# Fitting a nanobody to an AraC-type sugar-binding domain

How does a binder grip a surface where oily side chains, charged groups and exposed backbone lie side by side? Covering the oily patches releases water, but every polar group buried along the way needs a new partner. That is the problem posed by our target, an AraC-type arabinose-binding/dimerisation domain-containing protein from Streptosporangiaceae.

Target sequence: MSTHVFFEPHEWSFQKLGHRGKLFESSSAVTSSNHLIIEIHGRLPAWLCQLECDFVYYVLEGHGTFHFEDRQENCKQGNLVTIPRGTKFTYEGDALKMLLTSTPPWGPAQERVFDDED

Starting nanobody: DVQLVESGGGLVQPGGSLRLSCAASGFVFSLYSMGWFRQAPGKEREFIGSIIVKWDWIFYAVSEKGRFTISRDNSKNTLYLQMNSLRPEDTAVYYCAAKRNISSSADFAYWGQGTLVTVSS

Co-folded model of the target and the binder:
Amino acid sequence: MSTHVFFEPHEWSFQKLGHRGKLFESSSAVTSSNHLIIEIHGRLPAWLCQLECDFVYYVLEGHGTFHFEDRQENCKQGNLVTIPRGTKFTYEGDALKMLLTSTPPWGPAQERVFDDED
Amino acid sequence: DVQLVESGGGLVQPGGSLRLSCAASGFVFSLYSMGWFRQAPGKEREFIGSIIVKWDWIFYAVSEKGRFTISRDNSKNTLYLQMNSLRPEDTAVYYCAAKRNISSSADFAYWGQGTLVTVSS
Repeated sequence: MSTHVFFEPHEWSFQKLGHRGKLFESSSAVTSSNHLIIEIHGRLPAWLCQLECDFVYYVLEGHGTFHFEDRQENCKQGNLVTIPRGTKFTYEGDALKMLLTSTPPWGPAQERVFDDED
Repeated sequence: DVQLVESGGGLVQPGGSLRLSCAASGFVFSLYSMGWFRQAPGKEREFIGSIIVKWDWIFYAVSEKGRFTISRDNSKNTLYLQMNSLRPEDTAVYYCAAKRNISSSADFAYWGQGTLVTVSS
């Protein structure tokens, strides 16, 4: 039976190169978005662009920097970071922990991934 | 020409295991993201998990997390799906798919023909 209160997952949905995430099972109850705990130590090795999803991060712990094509912005606990679809970005942090909400739910087909040589 | 060919499907009893393979050719593997999908009769295609090949960065759908493992062999340009603890509801045609990392399309461009997995009690 599904519940209304979900524990932070124990198992990582992905983890590589200091970047990892845990997907809440809340999508079984709320289908308009999904939610992840994101942790990073270091910098993502790539730039990302979500073609069909808006990303919103809320910083739970630590501090970091989000990089956009025309600027960079620091963030810390209590800050909200918004990434409208179509925005190319990357980020870095030291013990940065965030809640990510994707609206609609994230999927791999709509994500663009760029490396430094693109 | 880009080609994806799945294999390894078949009939298996509940609780059993299968390892599916996706042999890829015709592209530079590191420039692509790949995924595993399945489609049961009369249902929409369901995402299982994906990999950004260059960084071996693997993401799993929650519903299959823990039972299924994605891996690859770069020397053979082959993607794998290890399926454990199979259940009758896992019966479906399983597909691998690929897209370029930098594609402006929100769709996977290349799909295999699929391999049938039947889990029968």

All structures and binding effects here come from computation, and none has been measured. Residues are numbered sequentially along each chain, without an antibody numbering scheme. Each step makes substitutions in the parent, the best design so far, and is judged against it.

## Step 1: K99→R and F108→M

Q: If the binder carried K99→R and F108→M, would its predicted binding get stronger?

A: No, it is predicted to weaken sharply. In the parent's CDR3, K99 rests against target A109 and hydrogen-bonds to the backbone of E111, while binder F108 covers target P108 and A109. The variant cannot be placed reliably. A bulkier charged tip or the loss of a flat ring could spoil the fit, but we cannot separate the two.

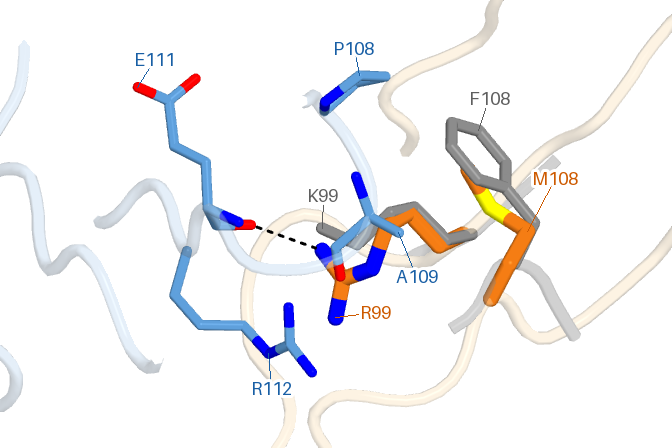
K99→R and F108→M near target P108, A109, E111 and R112, with old side chains gray, new ones orange and target residues blue. Only one of the repeated predictions is pictured each time, with dashes for its possible hydrogen bonds; the description keeps to bonds found in a majority of the models.

## Step 2: D56→Y and F59→L

Q: What do D56→Y and F59→L do to predicted affinity?

A: Predicted affinity decreases greatly. Binder D56 forms a salt bridge with target K16, and binder F59 lies among target S13, F14, L36 and W106. Tyrosine removes the charge and leucine offers less surface than phenylalanine. Either may matter, though there is no dependable model of this complex to consult.

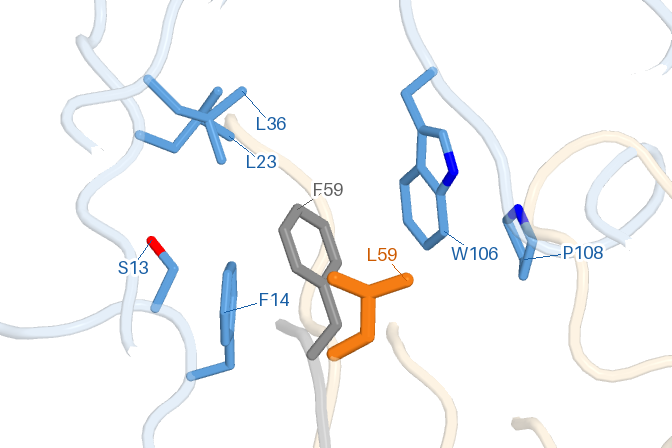
F59→L, laid onto the parent's pose, near target S13, F14, L36 and W106.

## Step 3: I102→T

Q: Is I102→T expected to hurt or help binding?

A: It helps, by prediction. Both residues touch target F114 and hydrogen-bond through their backbone to target R112. Elsewhere, binder W57 gains contact with target P45, and binder K99 bonds to the backbone of target A109. The smaller, more polar threonine may suit a partly exposed position, although its unchanged contacts do not explain the gain. T102 is carried forward.

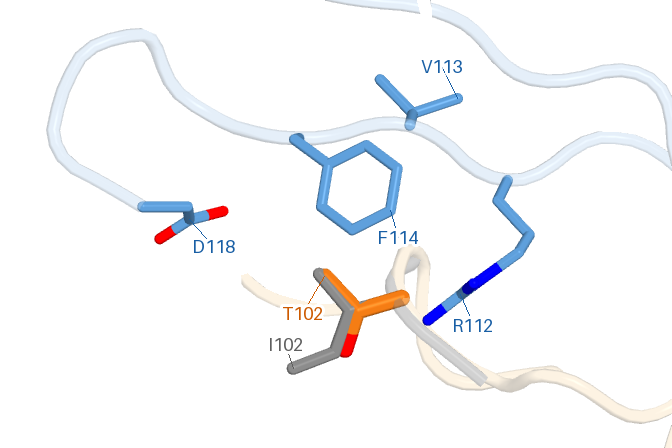
I102→T beside target R112, V113, F114 and D118.

## Step 4: S50→M and K99→H

Q: With S50→M and K99→H, would modelled binding get stronger?

A: No, it would be far weaker in the model. Binder M50 keeps serine's contact with target P108 and also reaches A109. Binder H99, however, leans on target R112 and gives up lysine's hydrogen bonds to the backbone of A109 and E111. Binder W55 and W57 also lose target P45. Histidine may be too short for lysine's job, and methionine may crowd the interface.

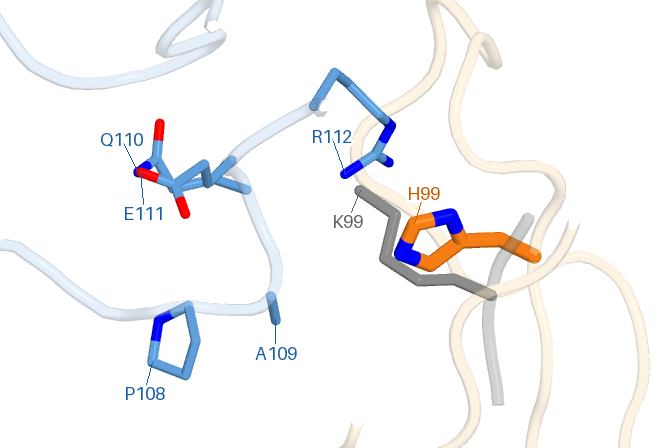
K99→H beside the target stretch from P108 to R112.

## Step 5: S50→Q and A106→F

Q: How does computed affinity respond to S50→Q and A106→F?

A: Computed affinity falls steeply. Both binder residues start small, with S50 against target P108 and A106 against target E52 and Q110. Larger side chains may simply lack room, but the variant finds no trustworthy binding arrangement, so crowding remains an inference.

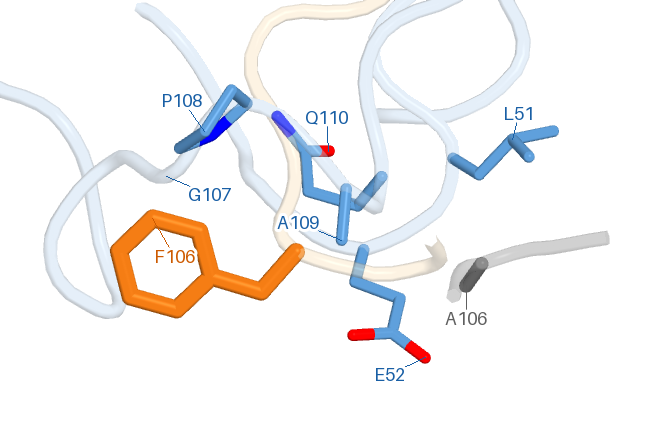
A106→F, laid onto the parent's pose, near target L51, E52 and Q110.

## Step 6: S33→L and N101→R

Q: Do S33→L and N101→R hurt or help predicted binding?

A: They are predicted to help. In CDR1, S33 has no steady partner, whereas L33 reaches target P108. In CDR3, R101 keeps the backbone pairing with target V113, adds a hydrogen bond to that backbone, and forms salt bridges with target D115 and D118.

Nonpolar cover for a proline and a positive charge beside acids are both plausible gains. Together they apparently outweigh the lost links, which include binder K99 to target E111 and binder S103 to target R112. Both substitutions join the parent.

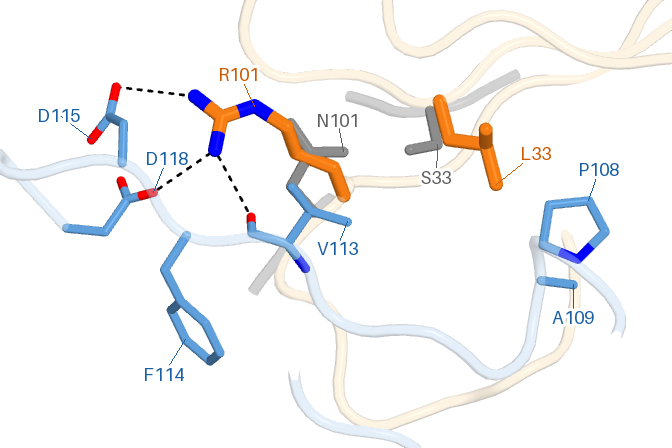
N101→R and S33→L with target P108, V113, D115 and D118.

## Step 7: D56→W and A106→Q

Q: If the binder carried D56→W and A106→Q, would we expect stronger binding?

A: No, much weaker binding is expected. In this parent, D56 only grazes target K16, and A106 sits against target Q110. Both replacements add bulk, and tryptophan also removes a negative charge near the lysine. The variant's placement is too uncertain to show which matters.

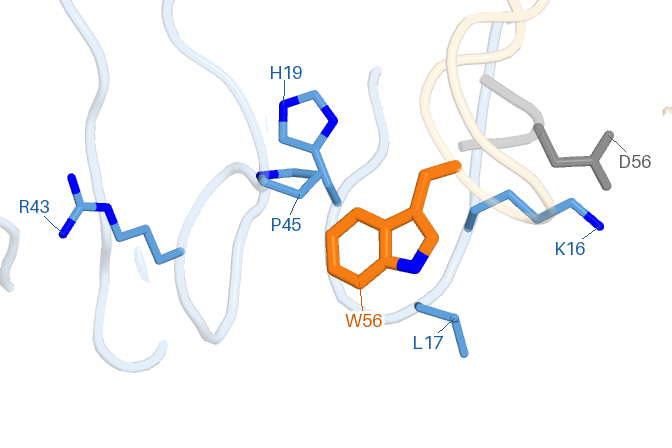
D56→W near target K16, L17, H19, R43 and P45.

## Step 8: W55→S and K99→Y

Q: What is the effect of W55→S and K99→Y on modelled affinity?

A: Modelled affinity decreases severely. Binder W55 spreads across target L17, P45, A46, V113 and D115, a surface serine is too small to cover. Binder K99 donates a hydrogen bond to the backbone of target A109, which a rigid tyrosine may struggle to reproduce. No convincing complex emerges, so both explanations stay open.

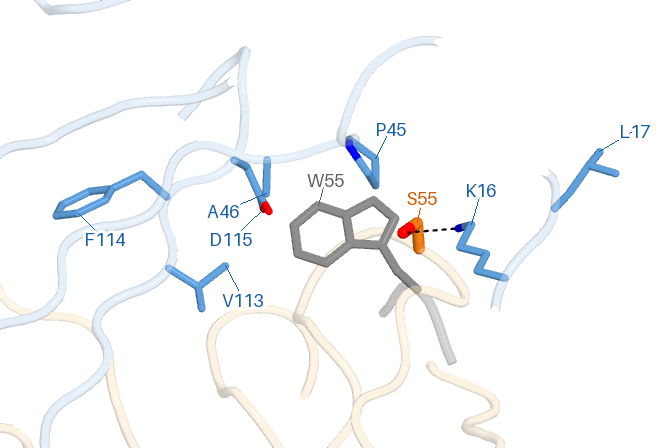
W55→S near target L17, P45, A46, V113 and D115.

## Step 9: S50→L and R101→Y

Q: Should we expect S50→L and R101→Y to hurt or help binding?

A: They hurt predicted binding badly. Tyrosine cannot replace the salt bridges from binder R101 to target D115 and D118, and leucine adds bulk where binder S50 already meets target P108. Lost charge and crowding are both reasonable suspects, but the new contacts cannot be assigned with confidence.

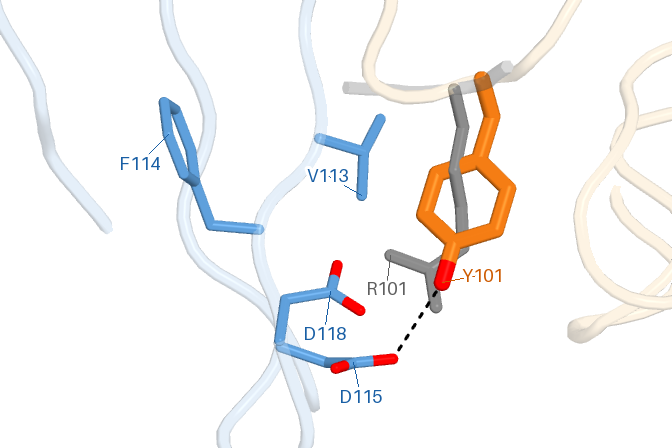
R101→Y beside target V113, F114, D115 and D118.

## Step 10: W55→F and I58→V

Q: Would W55→F and I58→V strengthen predicted binding?

A: No, predicted binding would stay about the same. Binder F55 retains target P45, A46 and V113 while letting go of L17 and D115. Binder position 58 only brushes target S13 and F14 with either side chain. A smaller aromatic ring seems to cover the essential part of the patch. The parent is kept.

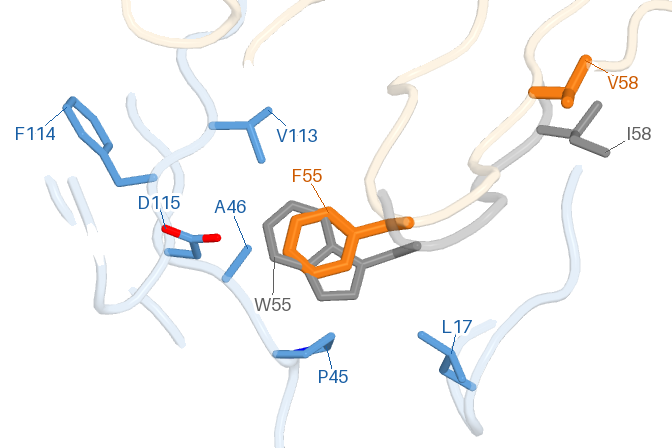
W55→F and I58→V, with target L17, P45, A46, V113 and D115.

## Step 11: I52→Y and D107→G

Q: How do I52→Y and D107→G affect computed affinity?

A: Computed affinity increases. Binder Y52 preserves isoleucine's contact with target V113 and adds a hydrogen bond to target E111. Binder D107 has no lasting contact, but G107 pairs backbone to backbone with target A109. Meanwhile, binder K99 moves its hydrogen bond from the backbone of target A109 to that of E111.

Tyrosine plausibly suits this mixed nonpolar and acidic spot, and glycine may let the loop approach more closely. Neither is tested alone, and both are carried forward.

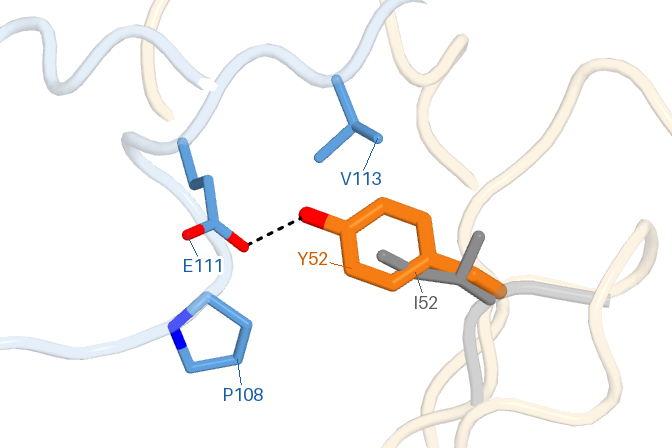
I52→Y among target P108, E111 and V113.

## Step 12: S104→Y and G107→A

Q: Do S104→Y and G107→A hurt or help binding in the model?

A: Neither, as modelled. Binder S104 hardly reaches target L51 and R112, whereas Y104 lies against R112 and hydrogen-bonds to it. Binder A107, though, loses glycine's backbone bond to target A109. A gain and a loss may cancel, or both may be small. The parent stands.

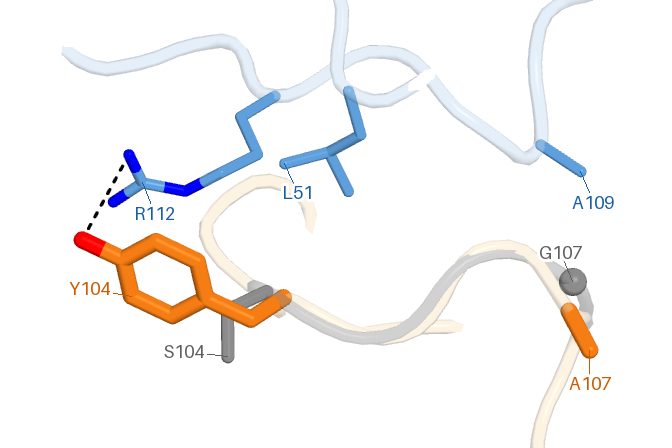
S104→Y and G107→A with target L51, A109 and R112.

## Step 13: S50→D and D56→E

Q: If the binder carried S50→D and D56→E, would computed binding get stronger?

A: No, it is computed to weaken greatly. Binder D50 presses on target P108, which serine now only skims. Binder E56 keeps aspartate's charge but nearly loses its contact with target K16, and binder W55 loses target L17. A carboxylate beside proline probably sheds water without gaining a partner, and the longer acid at 56 may fit poorly.

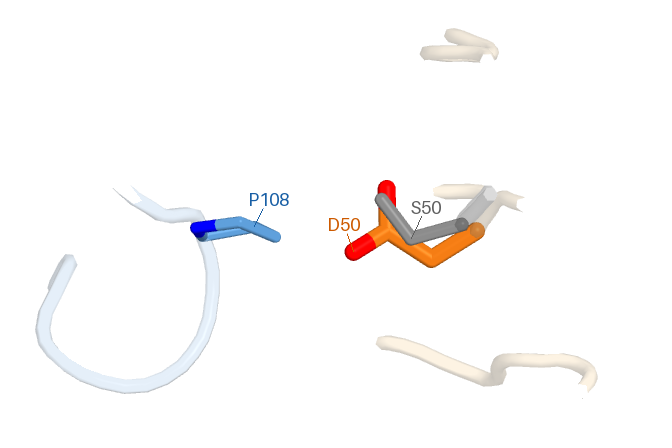
S50→D beside target P108.

## Step 14: W55→Y and G107→D

Q: What happens to predicted affinity with W55→Y and G107→D?

A: Predicted affinity decreases. Binder Y55 holds target P45, A46 and V113 and hydrogen-bonds to D115, but loses L17. Returning aspartate to binder position 107 removes the backbone bond to target A109. Since a similar ring is tolerated at 55 in step 10, suspicion falls on the aspartate, although tyrosine's hydroxyl could also carry a cost.

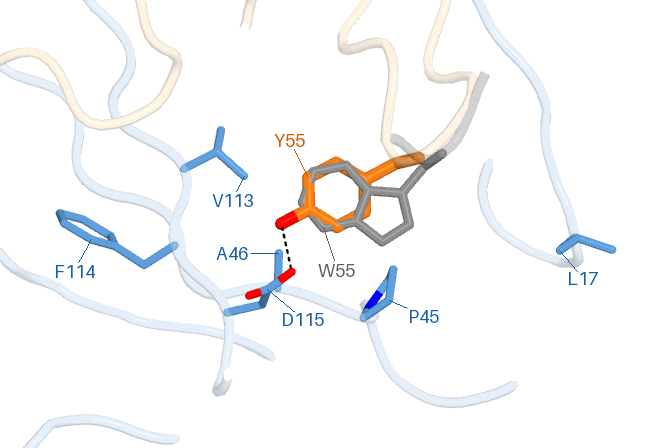
W55→Y near target L17, P45, A46, V113 and D115.

## Step 15: S50→D

Q: Does S50→D alone hurt or help predicted binding?

A: It is predicted to hurt. Serine and aspartate both make only glancing contact with target P108, so contacts do not explain the loss. Partial burial of a charge might. The drop is smaller than in step 13, suggesting that D56→E adds its own penalty there.

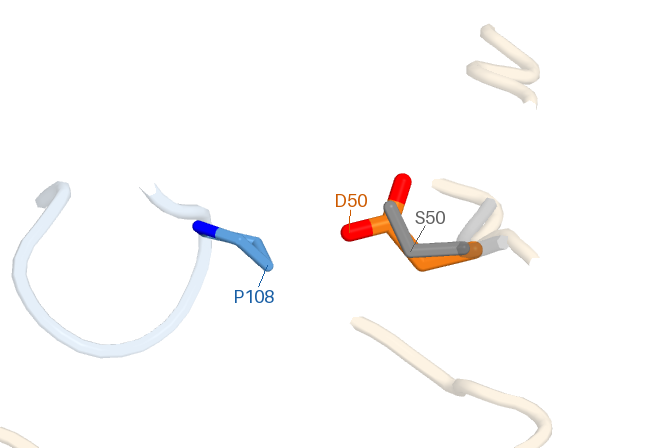
S50→D next to target P108.

## Step 16: K54→S and F59→L

Q: With K54→S and F59→L, would modelled binding get stronger?

A: No, modelled binding would weaken instead. Binder S54 loses lysine's salt bridge to target D115 and finds no other steady partner. Binder L59 still meets target W106 and P108 but no longer reaches S13. Lost charge pairing and reduced packing could each contribute, and the parent is retained.

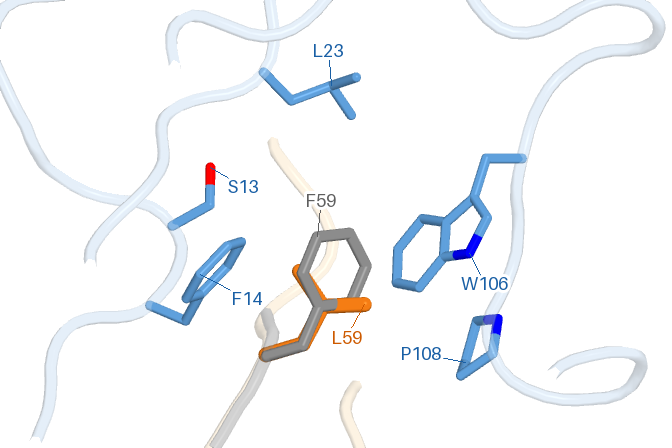
F59→L among target S13, F14, L23, W106 and P108.

## What this target wants from a binder

The best design comes from step 11 and carries S33→L, I52→Y, N101→R, I102→T and D107→G. Its predicted binding is far better than that of the start, and its interface is modelled with confidence.

Final sequence: DVQLVESGGGLVQPGGSLRLSCAASGFVFSLYLMGWFRQAPGKEREFIGSIYVKWDWIFYAVSEKGRFTISRDNSKNTLYLQMNSLRPEDTAVYYCAAKRRTSSSAGFAYWGQGTLVTVSS

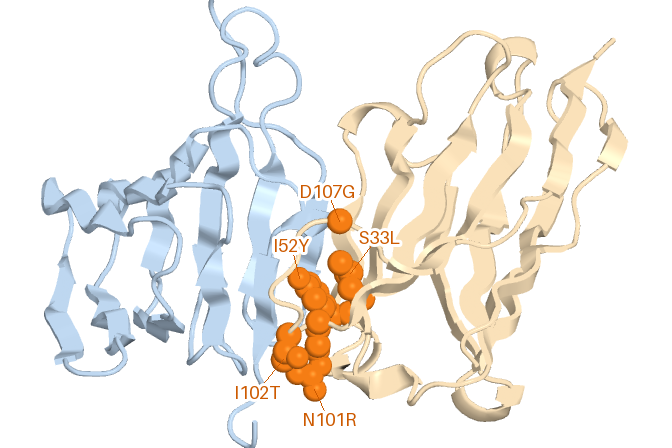
The final complex, with the target pale blue, the binder pale orange and side chains that differ from the start as orange spheres.

The predictions favor a binder that follows the target from P108 to D118. Binder L33 and F47 give target P108 nonpolar cover, and binder F108 covers A109. Binder Y52 and K99 hydrogen-bond to target E111, while binder G107 and R101 pair with the backbone of target A109 and V113, respectively. Positive side chains at binder 54 and 101 meet target D115, with R101 also reaching D118. At binder 102, threonine is preferred to isoleucine.

Alongside this stretch, the favored designs keep aromatic rings in CDR2: tryptophan or phenylalanine at 55 over target P45, A46 and V113, W57 against target H19 and L44, and F59 against target W106.

The predictions argue against aspartate at binder position 50. More tentatively, because these substitutions come in pairs, they also disfavor added bulk at 50, 56 and 106, an acid at 107, leucine at 59, and replacing K54, K99 or R101.